An arginine stands out from a helix of the target, a bacterial thioredoxin-like fold domain-containing protein, with a second arginine one turn away and tyrosines and a leucine close by. A 79-residue helical minibinder lies across this charged and partly nonpolar surface.

The target sequence is: MLLSDYSLNIRNEEYPKGNLSSQNILIEYGDYECPYSRLGYRYVQKFLKEEADLKFIFRHFPIKKKHPHAEMCAEAALCAGDQGKFWEMHDLMFADNQNLSRERLEEFAQELDLDRRKFHVDLDSHIFLSWVQQDFRSGVKNGVNDTPTFFMNETKYEGKLAYKELLAFITNHKLS

The starting binder is: SKEERKRKVKELAAALLELLKREGQPDGIAQLKEMQEITPDPFDILSAMQVALFAMPDSSEEVKRRKEEFYATIAELQK

In silico complex, binder last:
């Protein structure tokens, strides 16, 4: 069992997607600039369409040495989330994740009709950096060393990033 | 057009599979073929192609040039 500070349980402030009443929780630790995390994003979209009894949580694991904007993007998702647009910003960032920059994030904020002054100030002030760091530390503590890394009901997926293998893992680890 | 994009993505995927076979990249081959099998969505296929290219070593200048050409074409098809 994992310690509460690094728990795989959903925190109240997090943004679930899918069947919000489900006891079956898929957690992804991901990085918005990671090409593998983008493929994972495509897989998750399909999983949520195919698995009616699945709740999804995305946790931030920016690999700053490899991906210079990844931490800022994680903060930006949370800044958008504070304005009710977490998943919309998440989608925009993964749709073109090789061209992410501060300017691009401000364009996304405009596209989503966010309060752009609030978004700008919140991002500059790093008001959600501690959340990103908490996610990162929980990932490290739970054995995440690269992205994407998936957990289904607290069990880490150790296989390849392959659709059918991951879907079979998810299905086999559902609570009955 | 949407139909033209799907056709171009299918052709590009076939060309990339040939390069992946030549360069001994079985994981990239398997991943790309699996994606083609499970979805007609060209953006899913393009995402799998990007991963296969990213994972392929830059074994020669010719391979680096071929990868750059694939990346450029993928970027165009995503518009």
């Amino acid at each position: 069992m994992l310690l509460s500070d690094y728990s795989l349980n959903i925190r109240n402030e997090e943004y679930p997607k899918g069947n919000l009443s489900s006891q079956n929780i898929l957690i992804e630790y991901g990085d918005y600039e990671c090409p593998y995390s983008r493929l994972g994003y495509r897989y998750v979209q399909k999983f949520l369409k195919e698995e009616a009894d699945l709740k999804f949580i995305f946790r931030h694991f920016p690999i700053k040495k490899k991906h210079p904007h990844a931490e800022m993007c994680a903060e930006a998702a949370l800044c958008a989330g504070d304005q009710g647009k977490f998943w919309e910003m998440h989608d925009l960032m993964f749709a073109d994740n090789q061209n992410l920059s501060r300017e691009r994030l401000e364009e996304f904020a405009q596209e989503l009709d966010l309060d752009r002054r609030k978004f700008h100030v919140d991002l500059d002030s790093h008001i959600f950096l501690s959340w990103v760091q908490q996610d990162f530390r929980s990932g490290v503590k739970n054995g995440v060393n690269d992205t994407p890394t998936f957990f289904m009901n607290e069990t880490k997926y150790e296989g390849k990033l392959a659709y059918k293998e991951l879907l079979a893992f998810i299905t086999n680890h559902k609570l009955s | 057009s949407k139909e033209e994009r799907k056709r171009k993505v299918k052709e590009l995927a076939a060309a990339l599979l040939e390069l992946l076979k030549r360069e001994g990249q079985p994981d990239g081959i398997a991943q790309l073929k699996e994606m083609q099998e499970i979805t007609p969505d060209p953006f899913d296929i393009l995402s799998a192609m990007q991963v296969a290219l990213f994972a392929m070593p830059d074994s020669s200048e010719e391979v680096k040039r071929r990868k750059e050409e694939f990346y450029a074409t993928i970027a165009e098809l995503q518009k």

That arginine is target R42, which initially pairs with binder D41 and D44 from a loop and helix 3, while binder helix 2 reaches target residues K160 to K164. All structures and outcomes here come from computation, with no experimental measurement. Each variant is compared with the baseline, the best design up to that point, and mutated positions always belong to the binder.

What does Q to R at position 78 do? Predicted affinity is much higher, and this variant becomes the baseline. The helix 4 side chain trades a glancing contact with target R38 for equally faint ones with A95 and D96, which hardly explains the gain. Elsewhere, binder M35 gains packing against target L39 and R42, and binder I38 against target Y43, while three polar contacts disappear. The benefit may be indirect.

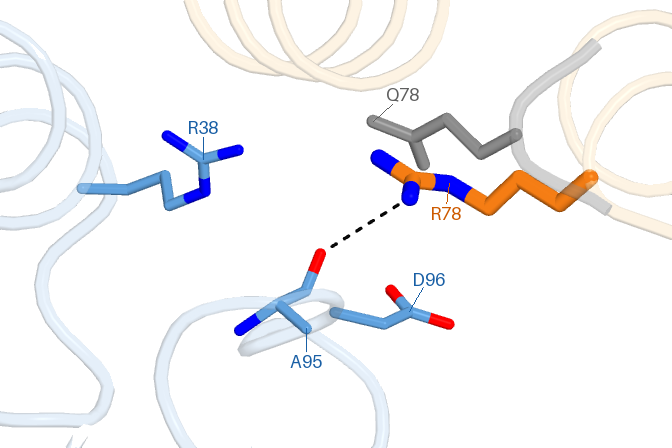
Q to R at position 78 near target R38, A95 and D96, with the old side chain gray, the new one orange and target residues blue. Only one of the repeated predictions is pictured each time, with dashes for its possible hydrogen bonds; a bond that most other predictions lack is treated as absent in the text.

How does the binder fare with E to D at position 37 and D to S at position 41? The pair is expected to reduce affinity sharply, and no reliable pose emerges. E37 on helix 2 and D41 in the following loop form salt bridges with target K164 and R42 in the baseline. One mutation shortens an acid and the other removes a charge, but their effects cannot be separated.

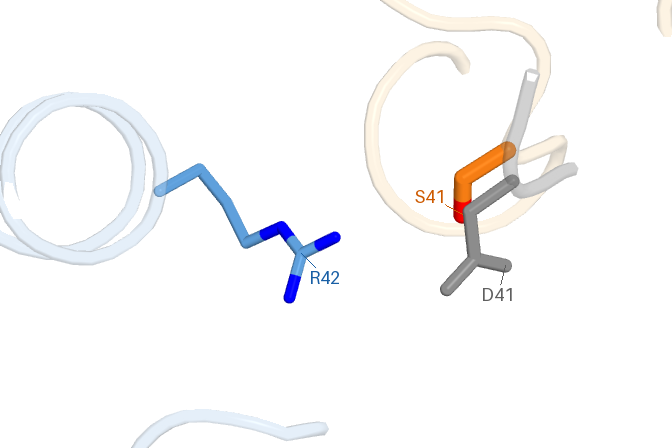
D to S at position 41, with target R42.

What about F to D at position 43? It is far inferior by the score. On helix 3, F43 only grazes target R38, and the aspartate merely grazes R38 and R42, forming no salt bridge. The recently gained packing of binder M35 and I38 disappears, and binder R78 crowds the like-charged target R38. Perhaps the ring helps set the binder's shape.

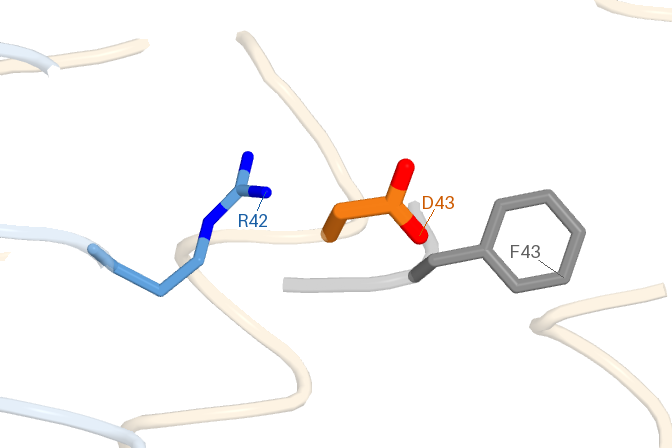
F to D at position 43, with target R42.

What follows from D to G at position 44 together with R to P at position 78? Predicted affinity is lower. D44, on helix 3, bridges target R38 and R42 in the baseline, whereas glycine scarcely reaches R42. Proline makes no lasting target contact. Both newcomers tend to destabilize helices, so either could contribute.

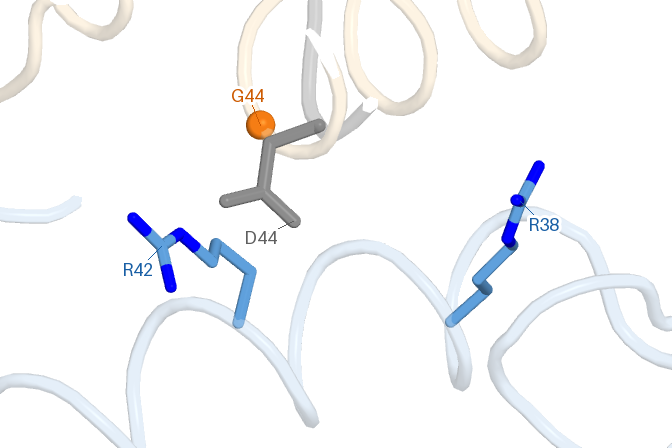
D to G at position 44, with target R38 and R42.

How do D to E at position 44 and F to L at position 54 compare with the baseline? Together they are far inferior by the score, and the binder cannot be placed reliably. Glutamate keeps the charge facing target R38 and R42 but may overreach. F54, farther along helix 3, has no persistent target contact in this baseline, though its replacement could still matter.

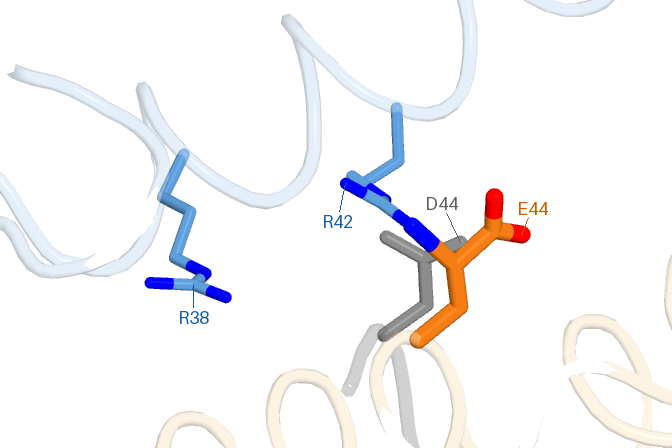
D to E at position 44, with target R38 and R42.

What happens with I to L at position 38? A large reduction in affinity is expected. Both isomers pack from helix 2 against target Y43, K46 and Y163, so the local contacts do not account for it. Binder E37 and D41 lose their salt bridges, although R78 gains one with target D96. The different branching may shift how the helix sits.

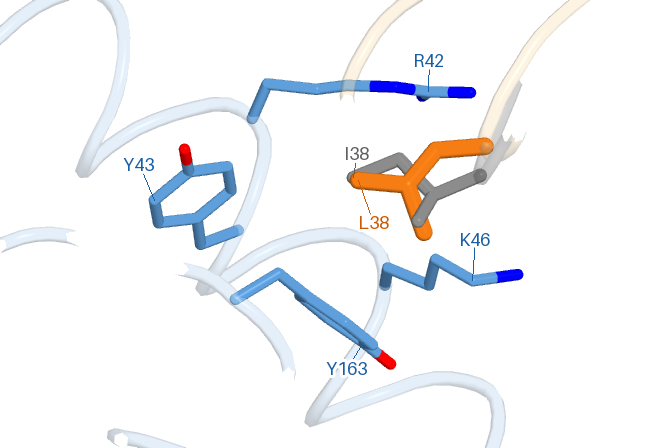
I to L at position 38, with target R42, Y43, K46 and Y163.

What is the effect of S to D at position 47? Predicted affinity is much lower, with no dependable pose. The baseline's serine packs from helix 3 against target R38. An acid might seem a natural partner for arginine, but this spot probably lacks room for a larger, charged group.

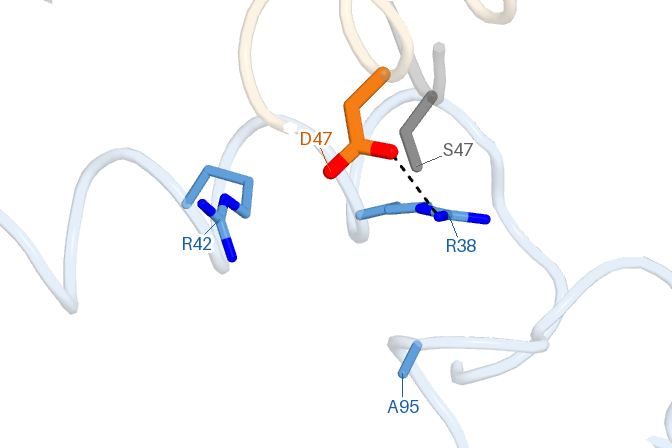
S to D at position 47, with target R38, R42 and A95.

How does D to Y at position 44 perform? It is far inferior by the score and yields no trustworthy pose. Tyrosine cannot replace the salt bridges to target R38 and R42, and its bulk may also obstruct docking.

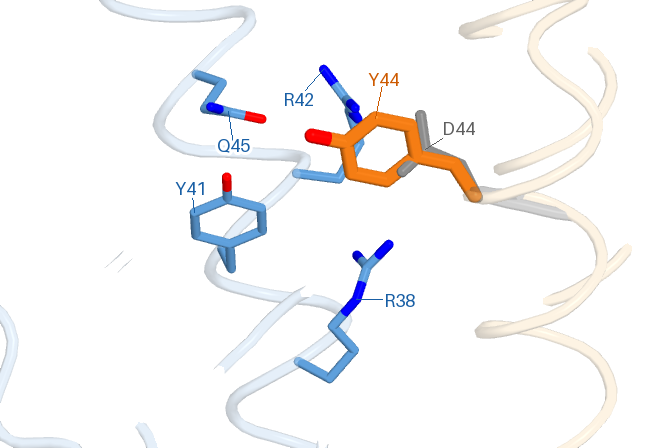
D to Y at position 44, laid onto the earlier design's pose, with target R38, Y41, R42 and Q45.

And I to D at position 38? This is expected to reduce affinity greatly, leaving the binder's placement uncertain. Isoleucine covers the rings of target Y43 and Y163. Burying a charge there is probably costly, even with target K46 nearby.

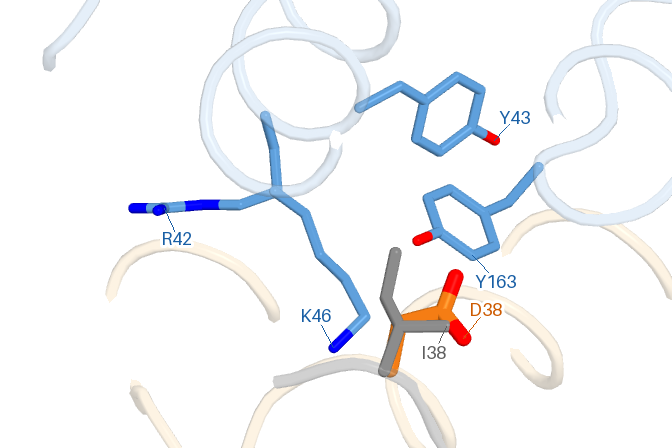
I to D at position 38, laid onto the earlier design's pose, with target R42, Y43, K46 and Y163.

Where does Q to L at position 31 lead? Predicted affinity falls steeply, and no convincing pose is found. From helix 2, Q31 packs against target L39 and hydrogen bonds to the backbone of target L161. Leucine could offer packing but cannot make that bond, which suggests the amide matters.

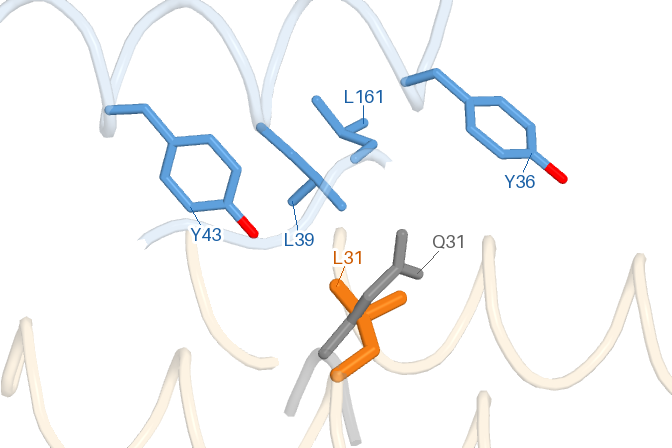
Q to L at position 31, with target Y36, L39, Y43 and L161.

What comes of S to A at position 47? It is expected to enhance affinity and is carried into the baseline. Alanine packs against target R38 as serine does, and binder R78 gains a salt bridge with target D96. Alanine's stronger helix preference and lack of a hydroxyl to bury may suit this close approach.

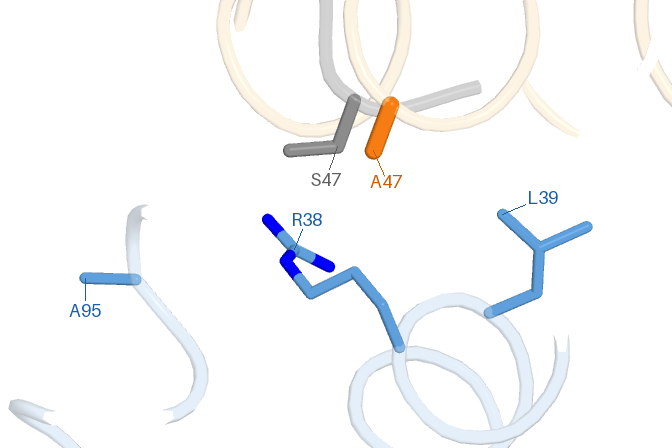
S to A at position 47, with target R38, L39 and A95.

What does D to N at position 44 change? Predicted affinity is far lower, and the pose becomes unreliable. Asparagine has nearly aspartate's shape but is neutral, making this the clearest evidence that target R38 and R42 favor a negative charge here.

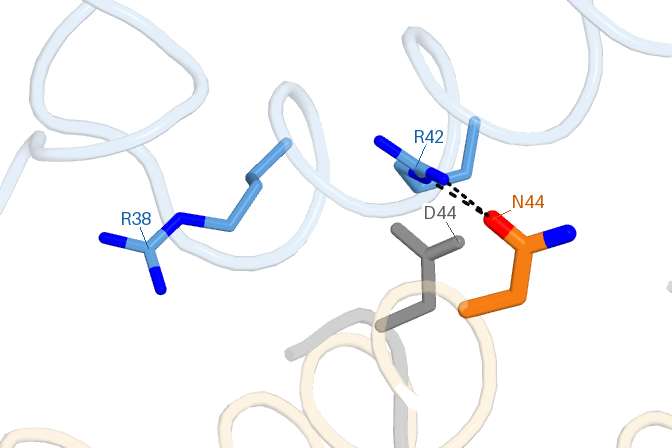
D to N at position 44, with target R38 and R42.

How do V to A at position 51 and F to Y at position 54 perform together? The variant is superior by the score, and both helix 3 mutations join the baseline. Alanine retains valine's contacts with target P35, Y36 and L39. Phenylalanine packs against Y36 in the preceding design, while tyrosine also meets P35 and hydrogen bonds to target H67. That bond is a plausible benefit, but neither mutation is tested alone.

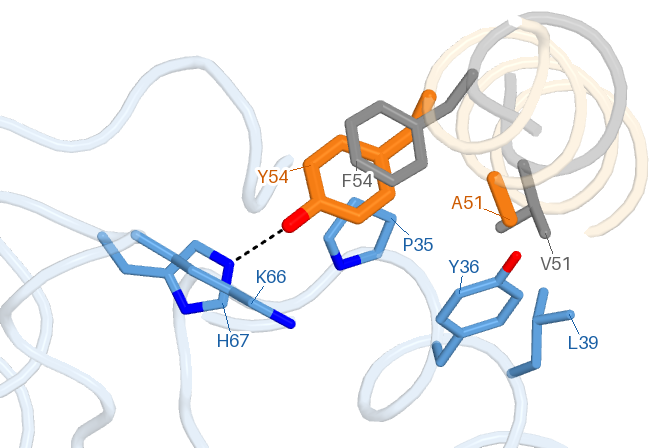
V to A at position 51 and F to Y at position 54, with target P35, Y36, L39, K66 and H67.

What results from E to A at position 34? Predicted affinity drops heavily, with no credible pose. E34 on helix 2 packs against target A162 and Y163 and hydrogen bonds to the backbone of Y163 and K164. A carboxylate suits the exposed amide groups at a helix's start, and alanine presumably forfeits that anchor.

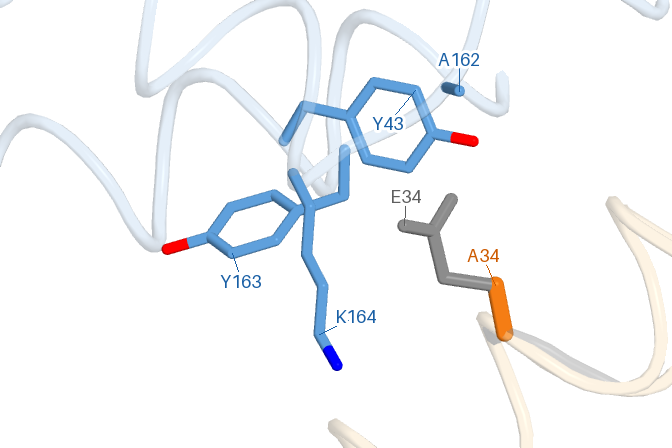
E to A at position 34, laid onto the earlier design's pose, with target Y43, A162, Y163 and K164.

What about Q to E at position 31 combined with F to D at position 43? The combination is far inferior by the score. Glutamate lacks glutamine's hydrogen bond donor, loses the bond to target L161, and only brushes Y36, L39 and L161. D43 again just skims target R38 and R42. Since D43 alone already scores poorly, the share due to E31 is unknown.

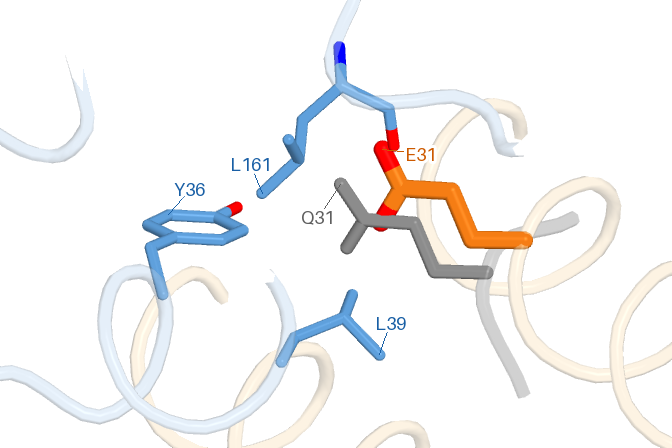
Q to E at position 31, with target Y36, L39 and L161.

How does R to H at position 78 fare? It is expected to reduce affinity. Histidine keeps arginine's hydrogen bond to the target A95 backbone and its packing against D96, and adds a hydrogen bond to target R38. The D96 salt bridge goes, as does some packing by binder E34 and M35. The ring may fit awkwardly, but the contacts do not settle the cause.

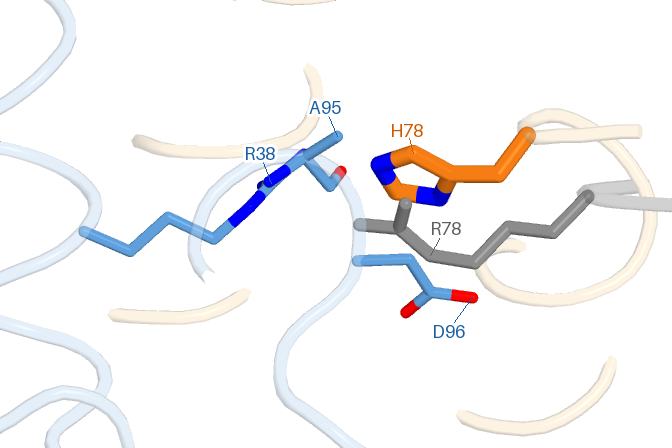
R to H at position 78, with target R38, A95 and D96.

And R to A at position 78? Predicted affinity is about unchanged, so the baseline keeps arginine. Alanine only grazes target R38, A95 and D96, giving up both the hydrogen bond and the salt bridge. Binder M35 and I38 lose some packing, while new contacts, including a salt bridge from binder D44 to target K46, may compensate. Arginine's own contacts thus appear dispensable here.

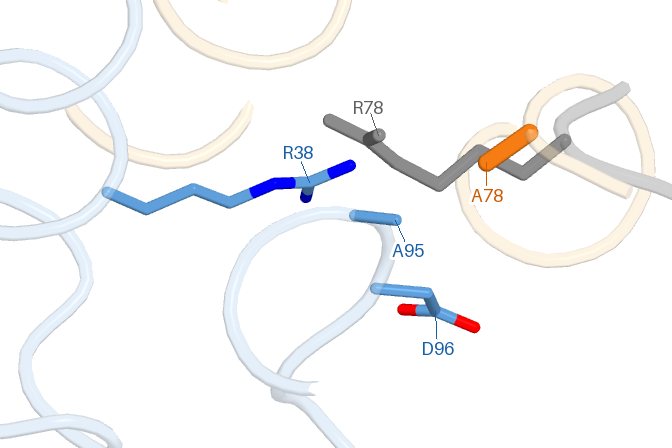
R to A at position 78, with the old binder laid onto the new pose, near target R38, A95 and D96.

The best design carries A47, A51, Y54 and R78. Its interface is modelled with confidence, and its predicted affinity is far higher than that of the starting binder.

Its sequence is: SKEERKRKVKELAAALLELLKREGQPDGIAQLKEMQEITPDPFDILAAMQAALYAMPDSSEEVKRRKEEFYATIAELRK

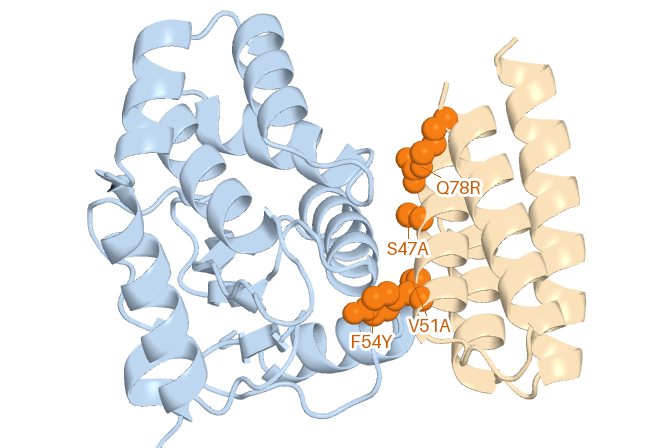
The final complex, with the target pale blue, the binder pale orange and side chains that differ from the start as orange spheres.

For this target, the predictions favor a helix 2 anchored to the backbone, with binder Q31 bonding to target L161 and binder E34 to target Y163 and K164. Position 38 wants isoleucine against the target's tyrosines, and even leucine is disfavored. Binder M35 adds packing, and D27 and E37 pair with target K160 and K164, though none of these three is tested alone.

On helix 3, they favor aspartate at position 44 between target R38 and R42, a small nonpolar residue at 47, and alanine at 51 paired with tyrosine at 54 over target P35 and Y36. Position 78 accepts arginine or alanine better than histidine. The predictions argue against removing the charge at 44, losing the hydrogen bonding groups at 31 and 34, or placing aspartate at 38, 43 or 47, however positive the neighboring target surface looks.